Interviewer: The target is a bacterial cytochrome c: MKRVMFGVLLASCLPMLAWAEGEKAPEREVMKLAPEHETHVRYEMRGFLVSLQGINEALAKQDFEAVARYARQSGAQAPQAAPRGLGKALPPRFREMGSTTHAAFDQLAVDAATMGDTRVVLEQVSGIMKNCIQCHSAYRFGK

The starting binder is a nanobody, numbered sequentially along its chain: QVQLQESGGGLVQAGGSLRLSCAASGNTSSTKFMGWYRQAPGKEREFVAAILSSGSTIYADSVKGRFTISRDNAKNTVYLQMNSLKPEDTAVYYCASFQWGDWGQGTQVTVSS

Co-folded model of the target and the binder:
Amino acid sequence: MKRVMFGVLLASCLPMLAWAEGEKAPEREVMKLAPEHETHVRYEMRGFLVSLQGINEALAKQDFEAVARYARQSGAQAPQAAPRGLGKALPPRFREMGSTTHAAFDQLAVDAATMGDTRVVLEQVSGIMKNCIQCHSAYRFGK
Amino acid sequence: QVQLQESGGGLVQAGGSLRLSCAASGNTSSTKFMGWYRQAPGKEREFVAAILSSGSTIYADSVKGRFTISRDNAKNTVYLQMNSLKPEDTAVYYCASFQWGDWGQGTQVTVSS
């Protein structure tokens, strides 16, 4: 009678394949805009990036006049090529966040020109970027 | 949606004063920003002044020291006090809740020499 069982315990190491079944991305509200309206909104979104890049570049040089100038490009004095009826075509919450974002760029410009404080500008940039994240988490363009 | 109604325009002699009003109605929660623009015949629309929710004010260089923007939040109304008016201030003045297209119908300001 054999006294030695071949116990090759193949350790059932469950493969720790972390399934990358991440949570589903939340569905975003689809905005169905006329082509001229969508084109304008995309143009403004690119303009926000230009302003943010210019603000950061000018901050690195402590050039608060330039900080204010780049910020104003996305405020009340932004180019006014908005097609008629855009405001009515946008979801009310999207309009509110967009208005808040433009106003935040103007507030940054005012504060940069009057206070010249890097920390204040960085806090305002952070606040603007939170608006970007919130909007892009909630909306997308669609057909 | 915000509805905007301008008033207070008219004919005035150079050196005179006018006060424009812009009453906002409808969904005024989107009026975090209120501003004035103007358009003279044959010219592009230009920025004049704005007031932010903080109370901070912004002026075009051409109107600094002569124009004052203010807000009455209880009335949802923005004002533009225009002093020391010049013939080049002649334009249609538009109120806007700005950025995405809530505009008033405009009010004519004519400054005679």
């Amino acid at each position: 009678m054999k006294r030695v069982m071949f116990g090759v315990l193949l350790a059932s190491c469950l493969p720790m394949l972390a399934w990358a079944e991440g949570e589903k991305a939340p569905e975003r509200e689809v905005m169905k805009l006329a082509p001229e309206h969508e084109t304008h909104v995309r143009y403004e979104m690119r303009g926000f990036l230009v302003s943010l890049q210019g603000i950061n570049e000018a901050l690195a040089k402590q050039d608060f006049e330039a900080v204010a100038r780049y910020a104003r490009q996305s405020g009340a004095q932004a180019p006014q090529a908005a097609p008629r009826g855009l405001g009515k075509a946008l979801p009310p919450r999207f309009r509110e966040m967009g208005s808040t974002t433009h106003a935040a760029f103007d507030q940054l410009a005012v504060d940069a020109a009057t206070m010249g404080d890097t920390r204040v500008v960085l806090e305002q940039v952070s606040g603007i970027m939170k608006n970007c994240i919130q909007c892009h988490s909630a909306y997308r363009f669609g057909k | 949606q915000v509805q905007l109604q301008e008033s207070g325009g008219g004919l005035v002699q150079a050196g005179g004063s006018l006060r424009l009003s812009c009453a906002a109605s409808g969904n005024t929660s989107s009026t975090k920003f209120m501003g004035w623009y103007r358009q003279a015949p044959g010219k592009e629309r230009e920025f004049v002044a704005a007031i932010l929710s903080s109370g901070s004010t912004i002026y075009a260089d051409s109107v600094k020291g002569r124009f004052t923007i203010s807000r009455d939040n209880a009335k949802n109304t923005v004002y533009l006090q225009m002093n020391s008016l010049k013939p080049e201030d002649t334009a249609v003045y538009y109120c806007a809740s700005f950025q995405w297209g809530d505009w008033g119908q405009g009010t004519q300001v004519t400054v005679s020499s």

How does it sit?

Designer: Every structure and binding outcome here is computed, not measured. The nanobody lies across a largely helical face. Its Phe33, Phe47 and Phe98 gather around the target's loop residue Ala76, whose backbone hydrogen-bonds to framework Tyr37. In CDR2, Leu52 and Ile58 rest against target Asp106, while Ser54 and Ser56 hydrogen-bond to target Gln107. In CDR3, Trp100 nestles among target Leu86, Leu90, Arg95 and Gly98, hydrogen-bonds to Glu44 and pairs its backbone with Gly87.

Interviewer: What do the swaps S29D and F98I do?

Designer: They are predicted to impair binding. In CDR1, Asp29 only grazes target Glu96, as serine did. Ile98 gives up the ring's contact with target Ala76, and binder Ser56 loses its hydrogen bond. New contacts from binder Gln99 and Trp100 apparently don't compensate.

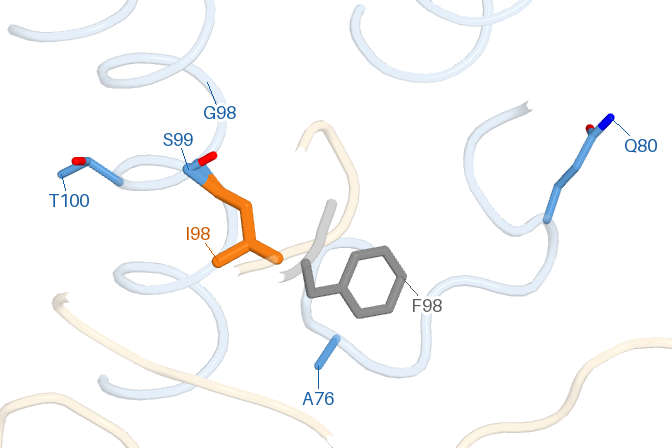
F98I near target Ala76 and Ser99, with the old side chain gray, the new one orange and target residues blue. These views use one predicted model apiece and draw its polar contacts as dashes; the text counts only contacts that most of the models share.

Interviewer: How about I58Y with W100Y?

Designer: That variant is a far poorer predicted binder, with no reliable placement on the target. Tyrosine is bulkier than Ile58 and smaller than Trp100, so either site could fit badly.

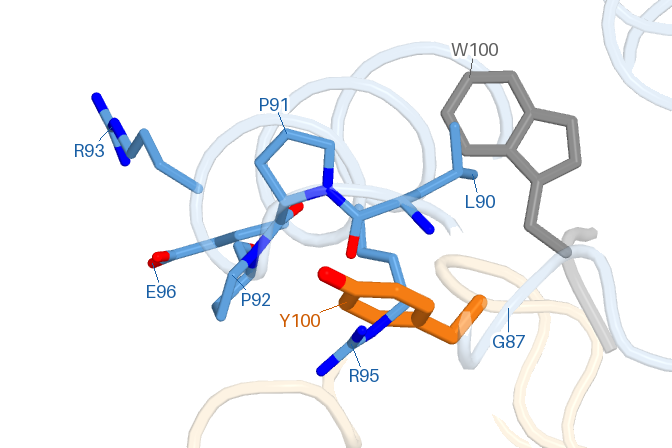
W100Y laid onto the earlier pose, near target Gly87, Leu90 and Arg95.

Interviewer: And S30P with K32Q, in CDR1?

Designer: It is predicted to bind much worse, and its position becomes uncertain. Neither original residue steadily touched the target, so contacts don't explain this. Proline may distort the loop.

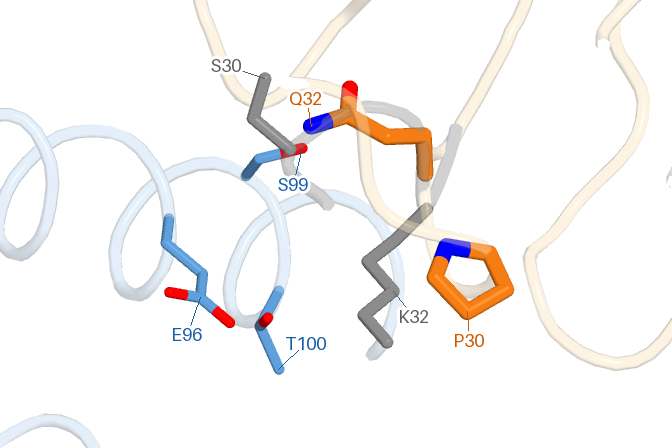
S30P and K32Q laid onto the earlier pose, near target Glu96, Ser99 and Thr100.

Interviewer: What about S54D with F98S?

Designer: This is a better predicted binder and becomes the best design so far, so both swaps carry forward. Asp54 keeps the hydrogen bond to target Gln107, despite a like charge nearby at Asp111. The small Ser98 leaves target Ala76 and sits against target Ser99, while binder Ser56 loses its hydrogen bond. These contacts don't clearly explain the gain, or which swap supplies it.

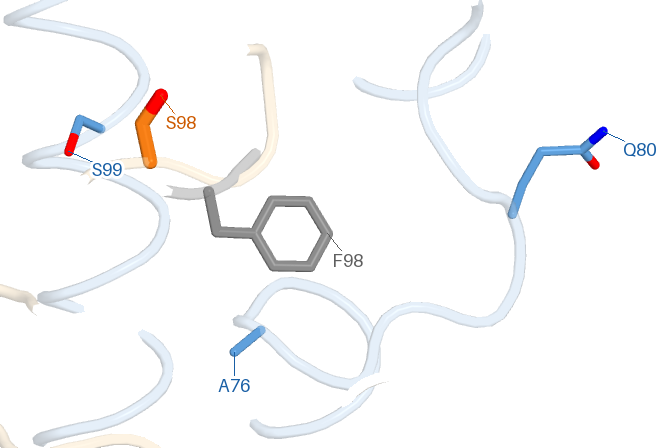
F98S near target Ala76, Gln80 and Ser99.

Interviewer: From there, L52P and Y59P?

Designer: They are computed to be highly unfavorable, leaving no dependable pose. Leu52 lay against target Asp106 and Gln107, while Tyr59 had no steady contact. Prolines lack a backbone hydrogen-bond donor and could disrupt the strands around CDR2.

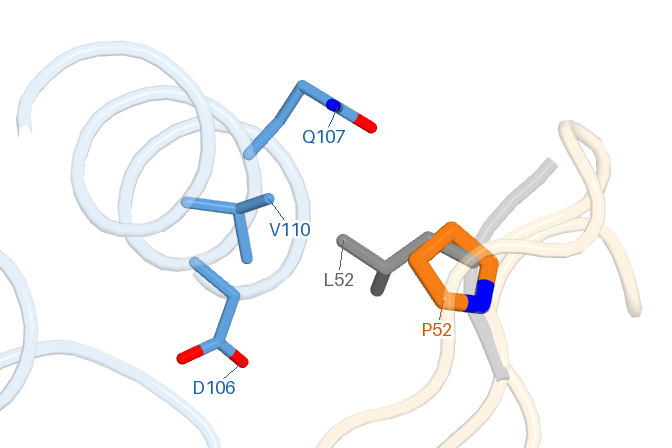
L52P laid onto the earlier pose, near target Asp106, Gln107 and Val110.

Interviewer: F33G with L52M?

Designer: The variant is far inferior by the score and cannot be placed confidently. Glycine removes the ring that covered target Ala76, and methionine puts a more flexible chain beside Asp106 and Gln107. Both could loosen the fit.

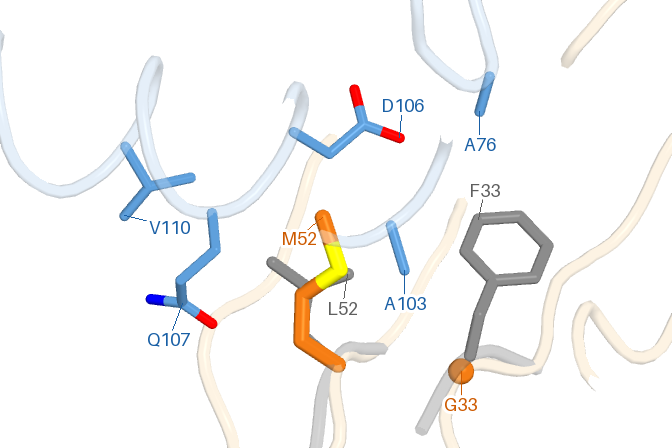
L52M and F33G laid onto the earlier pose, near target Ala76, Asp106 and Gln107.

Interviewer: What happens with F33Y and W100F?

Designer: Together they are predicted to impair binding severely. Tyr33 keeps target Ala76 and adds Ala103. Phe100 retains the backbone bond to target Gly87 but loses Glu44, along with Phe94 and His102, which tryptophan reaches in the best design so far. The smaller ring probably underfills the pocket.

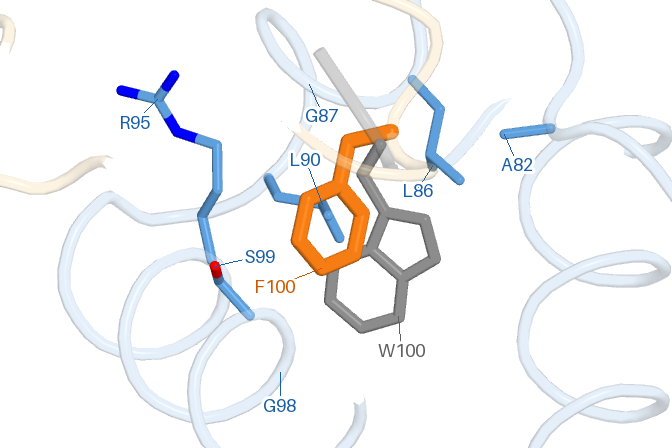
W100F among target Leu86, Gly87, Leu90 and Arg95.

Interviewer: And F33N with W100Y?

Designer: This one is predicted to bind far worse, and it docks differently. Asn33 leaves target Ala76 for Glu65 and Ala113, and Tyr100 has no steady contact. Changing both hydrophobic side chains seems to remove what held the original arrangement.

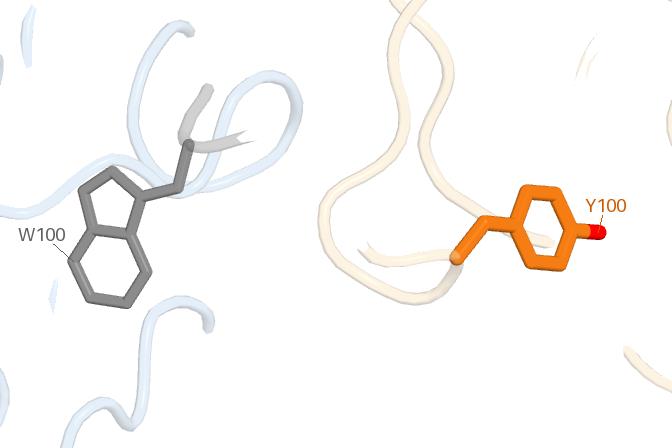
W100Y with the old binder laid onto the new pose, and no target residue close enough to draw.

Interviewer: How do W100L and D102R fare?

Designer: They make a much poorer predicted binder, without a trustworthy pose. Leucine cannot cover as much of the pocket as tryptophan. Binder Asp102 also formed a salt bridge with target Arg95, which an arginine would be expected to repel.

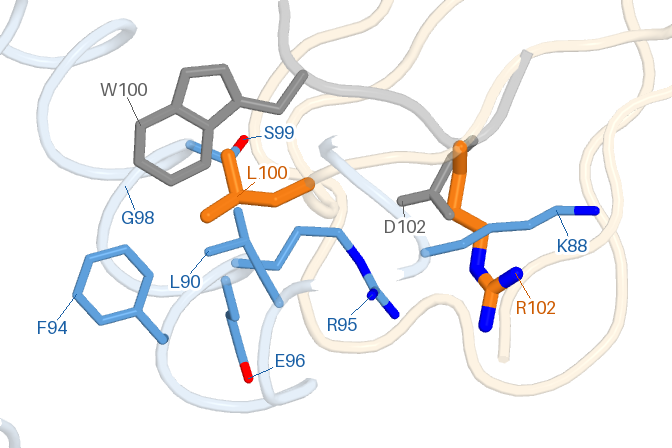
W100L and D102R laid onto the earlier pose, near target Leu90, Phe94 and Arg95.

Interviewer: L52Y together with Q99I?

Designer: By the score, that is greatly inferior. Tyr52 touches target Ala103 and hydrogen-bonds to Asp106, but leaves Gln107. Ile99 keeps glutamine's contact with target His102 and adds Ala76. Meanwhile binder Asp54 loses its bond to Gln107 and binder Ser98 its packing, so the new contacts may come at their neighbors' expense.

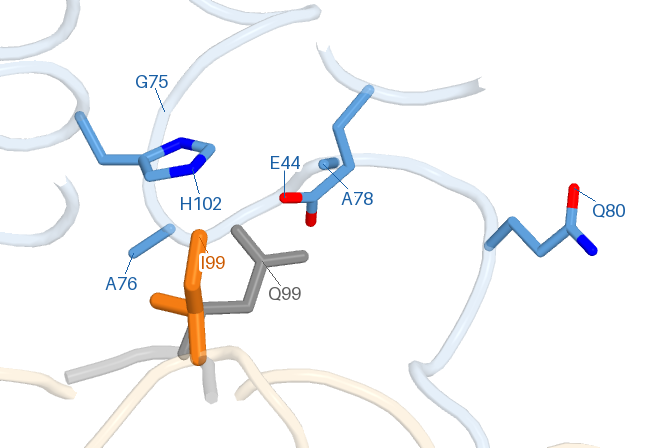
Q99I near target Gly75, Ala76 and His102.

Interviewer: What about S56A and I58M, in CDR2?

Designer: The pair is computed to be strongly unfavorable. Ala56 only brushes target Gln107 and Val110, like the serine. Met58 keeps Asp106 but loses Val110, which the branched isoleucine was reaching. That is a small change in contacts for so large a drop.

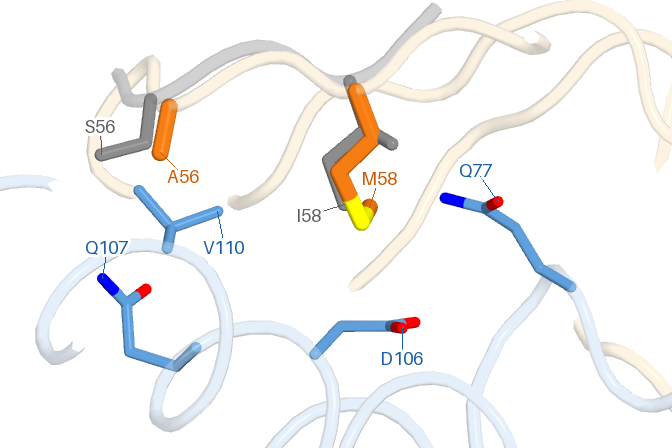
I58M and S56A near target Asp106, Gln107 and Val110.

Interviewer: W100S with G101H?

Designer: They are predicted to impair binding greatly, and no convincing pose emerges. Serine would leave the tryptophan's pocket nearly empty. Gly101 only skimmed target Gly87, but histidine might crowd or bend CDR3 there.

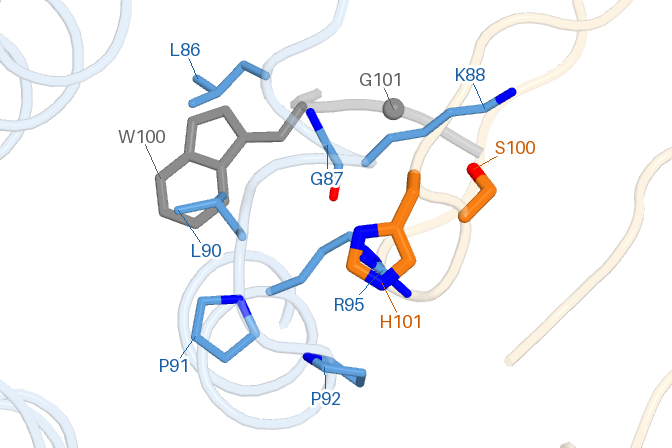
W100S and G101H laid onto the earlier pose, near target Leu86, Gly87 and Leu90.

Interviewer: And S56G with S98G?

Designer: The result is a far poorer predicted binder, with uncertain docking. Ser56 had only glancing contacts, and Ser98 lay against target Ser99. Little surface is removed, so added backbone flexibility may be the cost.

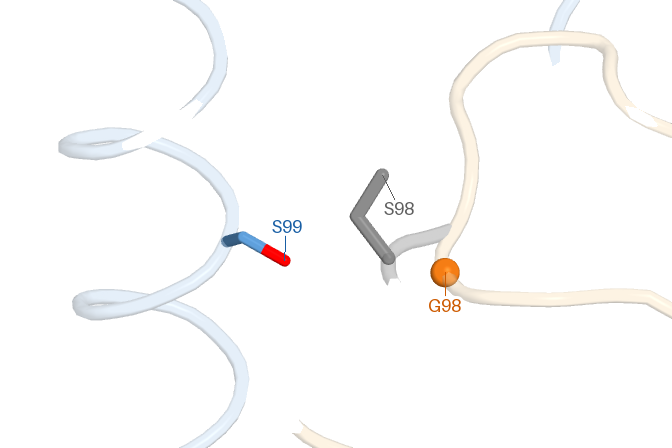
S98G beside target Ser99.

Interviewer: What do F33I and D102P do?

Designer: That variant is predicted to bind much worse and has no reliable pose. It replaces the flat ring on target Ala76, removes the charge that paired with target Arg95 and constrains CDR3. Any of these could contribute.

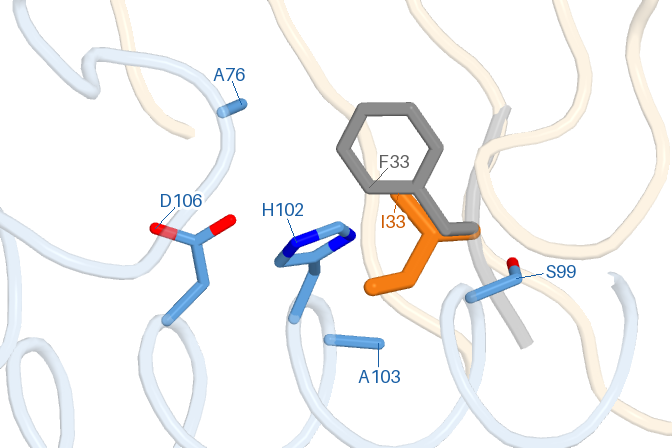
F33I laid onto the earlier pose, near target Ala76, His102 and Ala103.

Interviewer: L52A with S97G?

Designer: It is far inferior by the score, again without a credible placement. Alanine is probably too short to cover target Asp106 and Gln107 as leucine did. Binder Ser97 hardly met target Ser99, though glycine could loosen the base of CDR3.

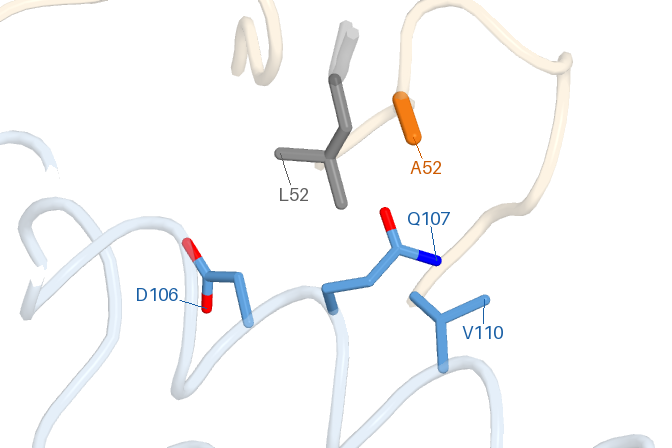
L52A near target Asp106, Gln107 and Val110.

Interviewer: And F33I paired with W100F?

Designer: That combination is computed to be very unfavorable, and the nanobody shifts. Ile33 moves from target Ala76 to His102 and Ala103. Phe100 keeps the Gly87 backbone bond but loses Glu44, Leu86, Phe94 and His102. Binder Asp54 also lets go of target Gln107, suggesting that the original rings help align the whole interface.

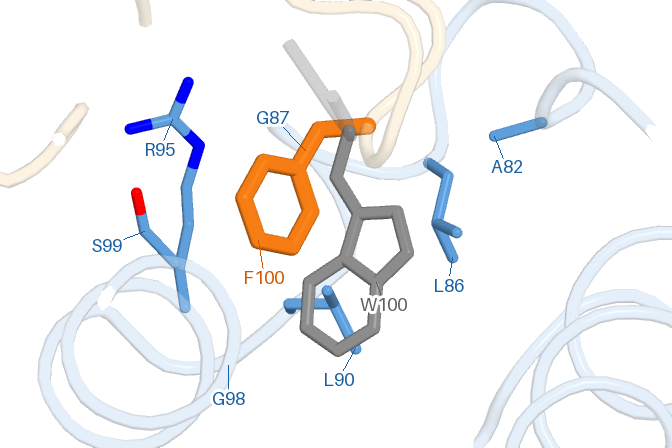
W100F near target Gly87, Leu90 and Arg95.

Interviewer: How about S29G with S56A?

Designer: It is a poorer predicted binder. Position 29 has no steady contact either way, and Ala56 now rests on target Val110, so contacts don't account for the decline. The drop is smaller than when S56A accompanied I58M, hinting that methionine added to that loss.

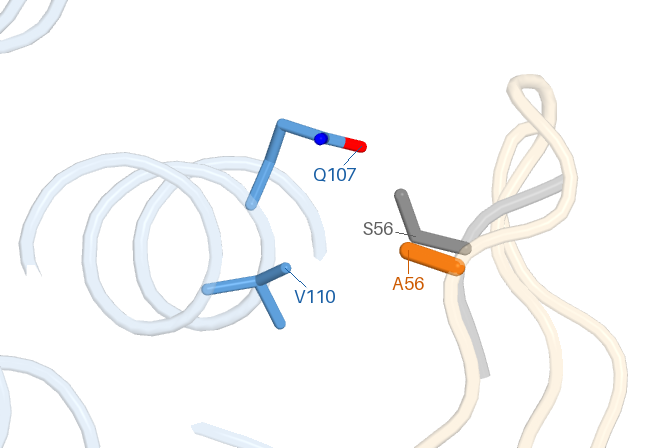
S56A near target Gln107 and Val110.

Interviewer: What about T31I with Q99Y?

Designer: They are predicted to improve binding, and both are kept. Position 31 makes no steady contact before or after. Where glutamine packed only against target His102, Tyr99 spreads across target Gly75, Ala76, Ser99, His102 and Ala103 and hydrogen-bonds to Asp106. Binder Lys32 gains a salt bridge to target Glu96, and Asp54 is no longer close to target Asp111, though Ser98 loses its packing and Trp100 its Glu44 bond. A broad ring with a polar tip plausibly explains the gain, but neither swap appears alone.

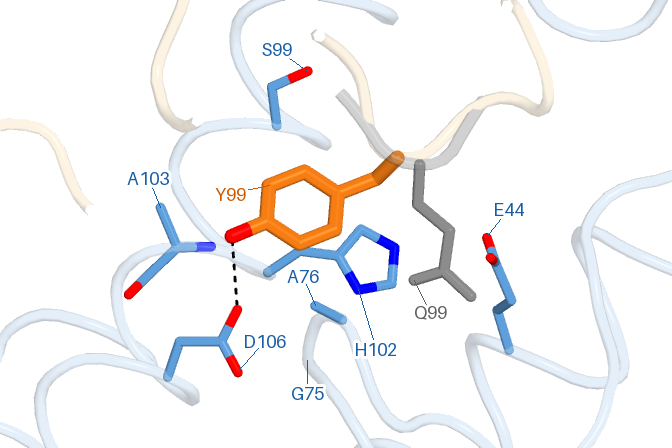
Q99Y among target Gly75, Ala76, His102, Ala103 and Asp106.

Interviewer: Which design comes out best overall?

Designer: The one carrying T31I, S54D, F98S and Q99Y. It is predicted to bind better than the start, with a confidently modelled interface: QVQLQESGGGLVQAGGSLRLSCAASGNTSSIKFMGWYRQAPGKEREFVAAILSDGSTIYADSVKGRFTISRDNAKNTVYLQMNSLKPEDTAVYYCASSYWGDWGQGTQVTVSS

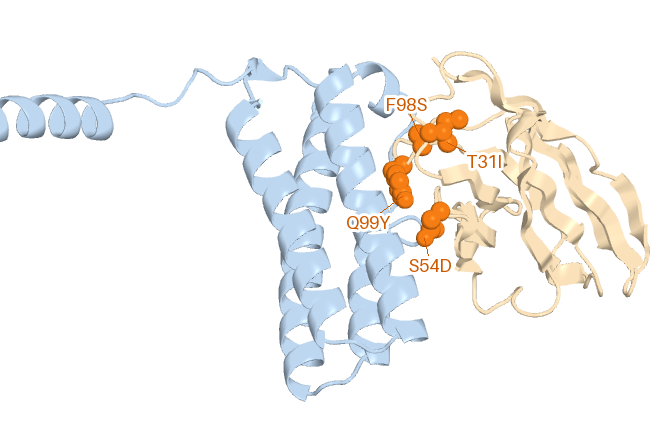
The final complex, with the target pale blue, the binder pale orange and side chains that differ from the start as orange spheres.

Interviewer: So what does this target want from a binder?

Designer: The predictions favor tryptophan at binder position 100, filling the pocket by target Leu86, Leu90 and Arg95 and pairing its backbone with Gly87. They favor Phe33, Tyr37 and Phe47 around target Ala76, and Tyr99 spanning from there to Asp106, with a small serine at 98. Along the target's Asp106 to Val110 stretch, they favor branched hydrophobic Leu52 and Ile58, with Asp54 hydrogen-bonding to Gln107 and serine kept at 56. A positive Lys32 suits target Glu96.

Because the swaps came in pairs, individual contributions remain inferences. Still, the predictions argue against shrinking Trp100, replacing Phe33 or Leu52, removing the negative charge at binder position 102, or introducing prolines and glycines in and around the binding loops.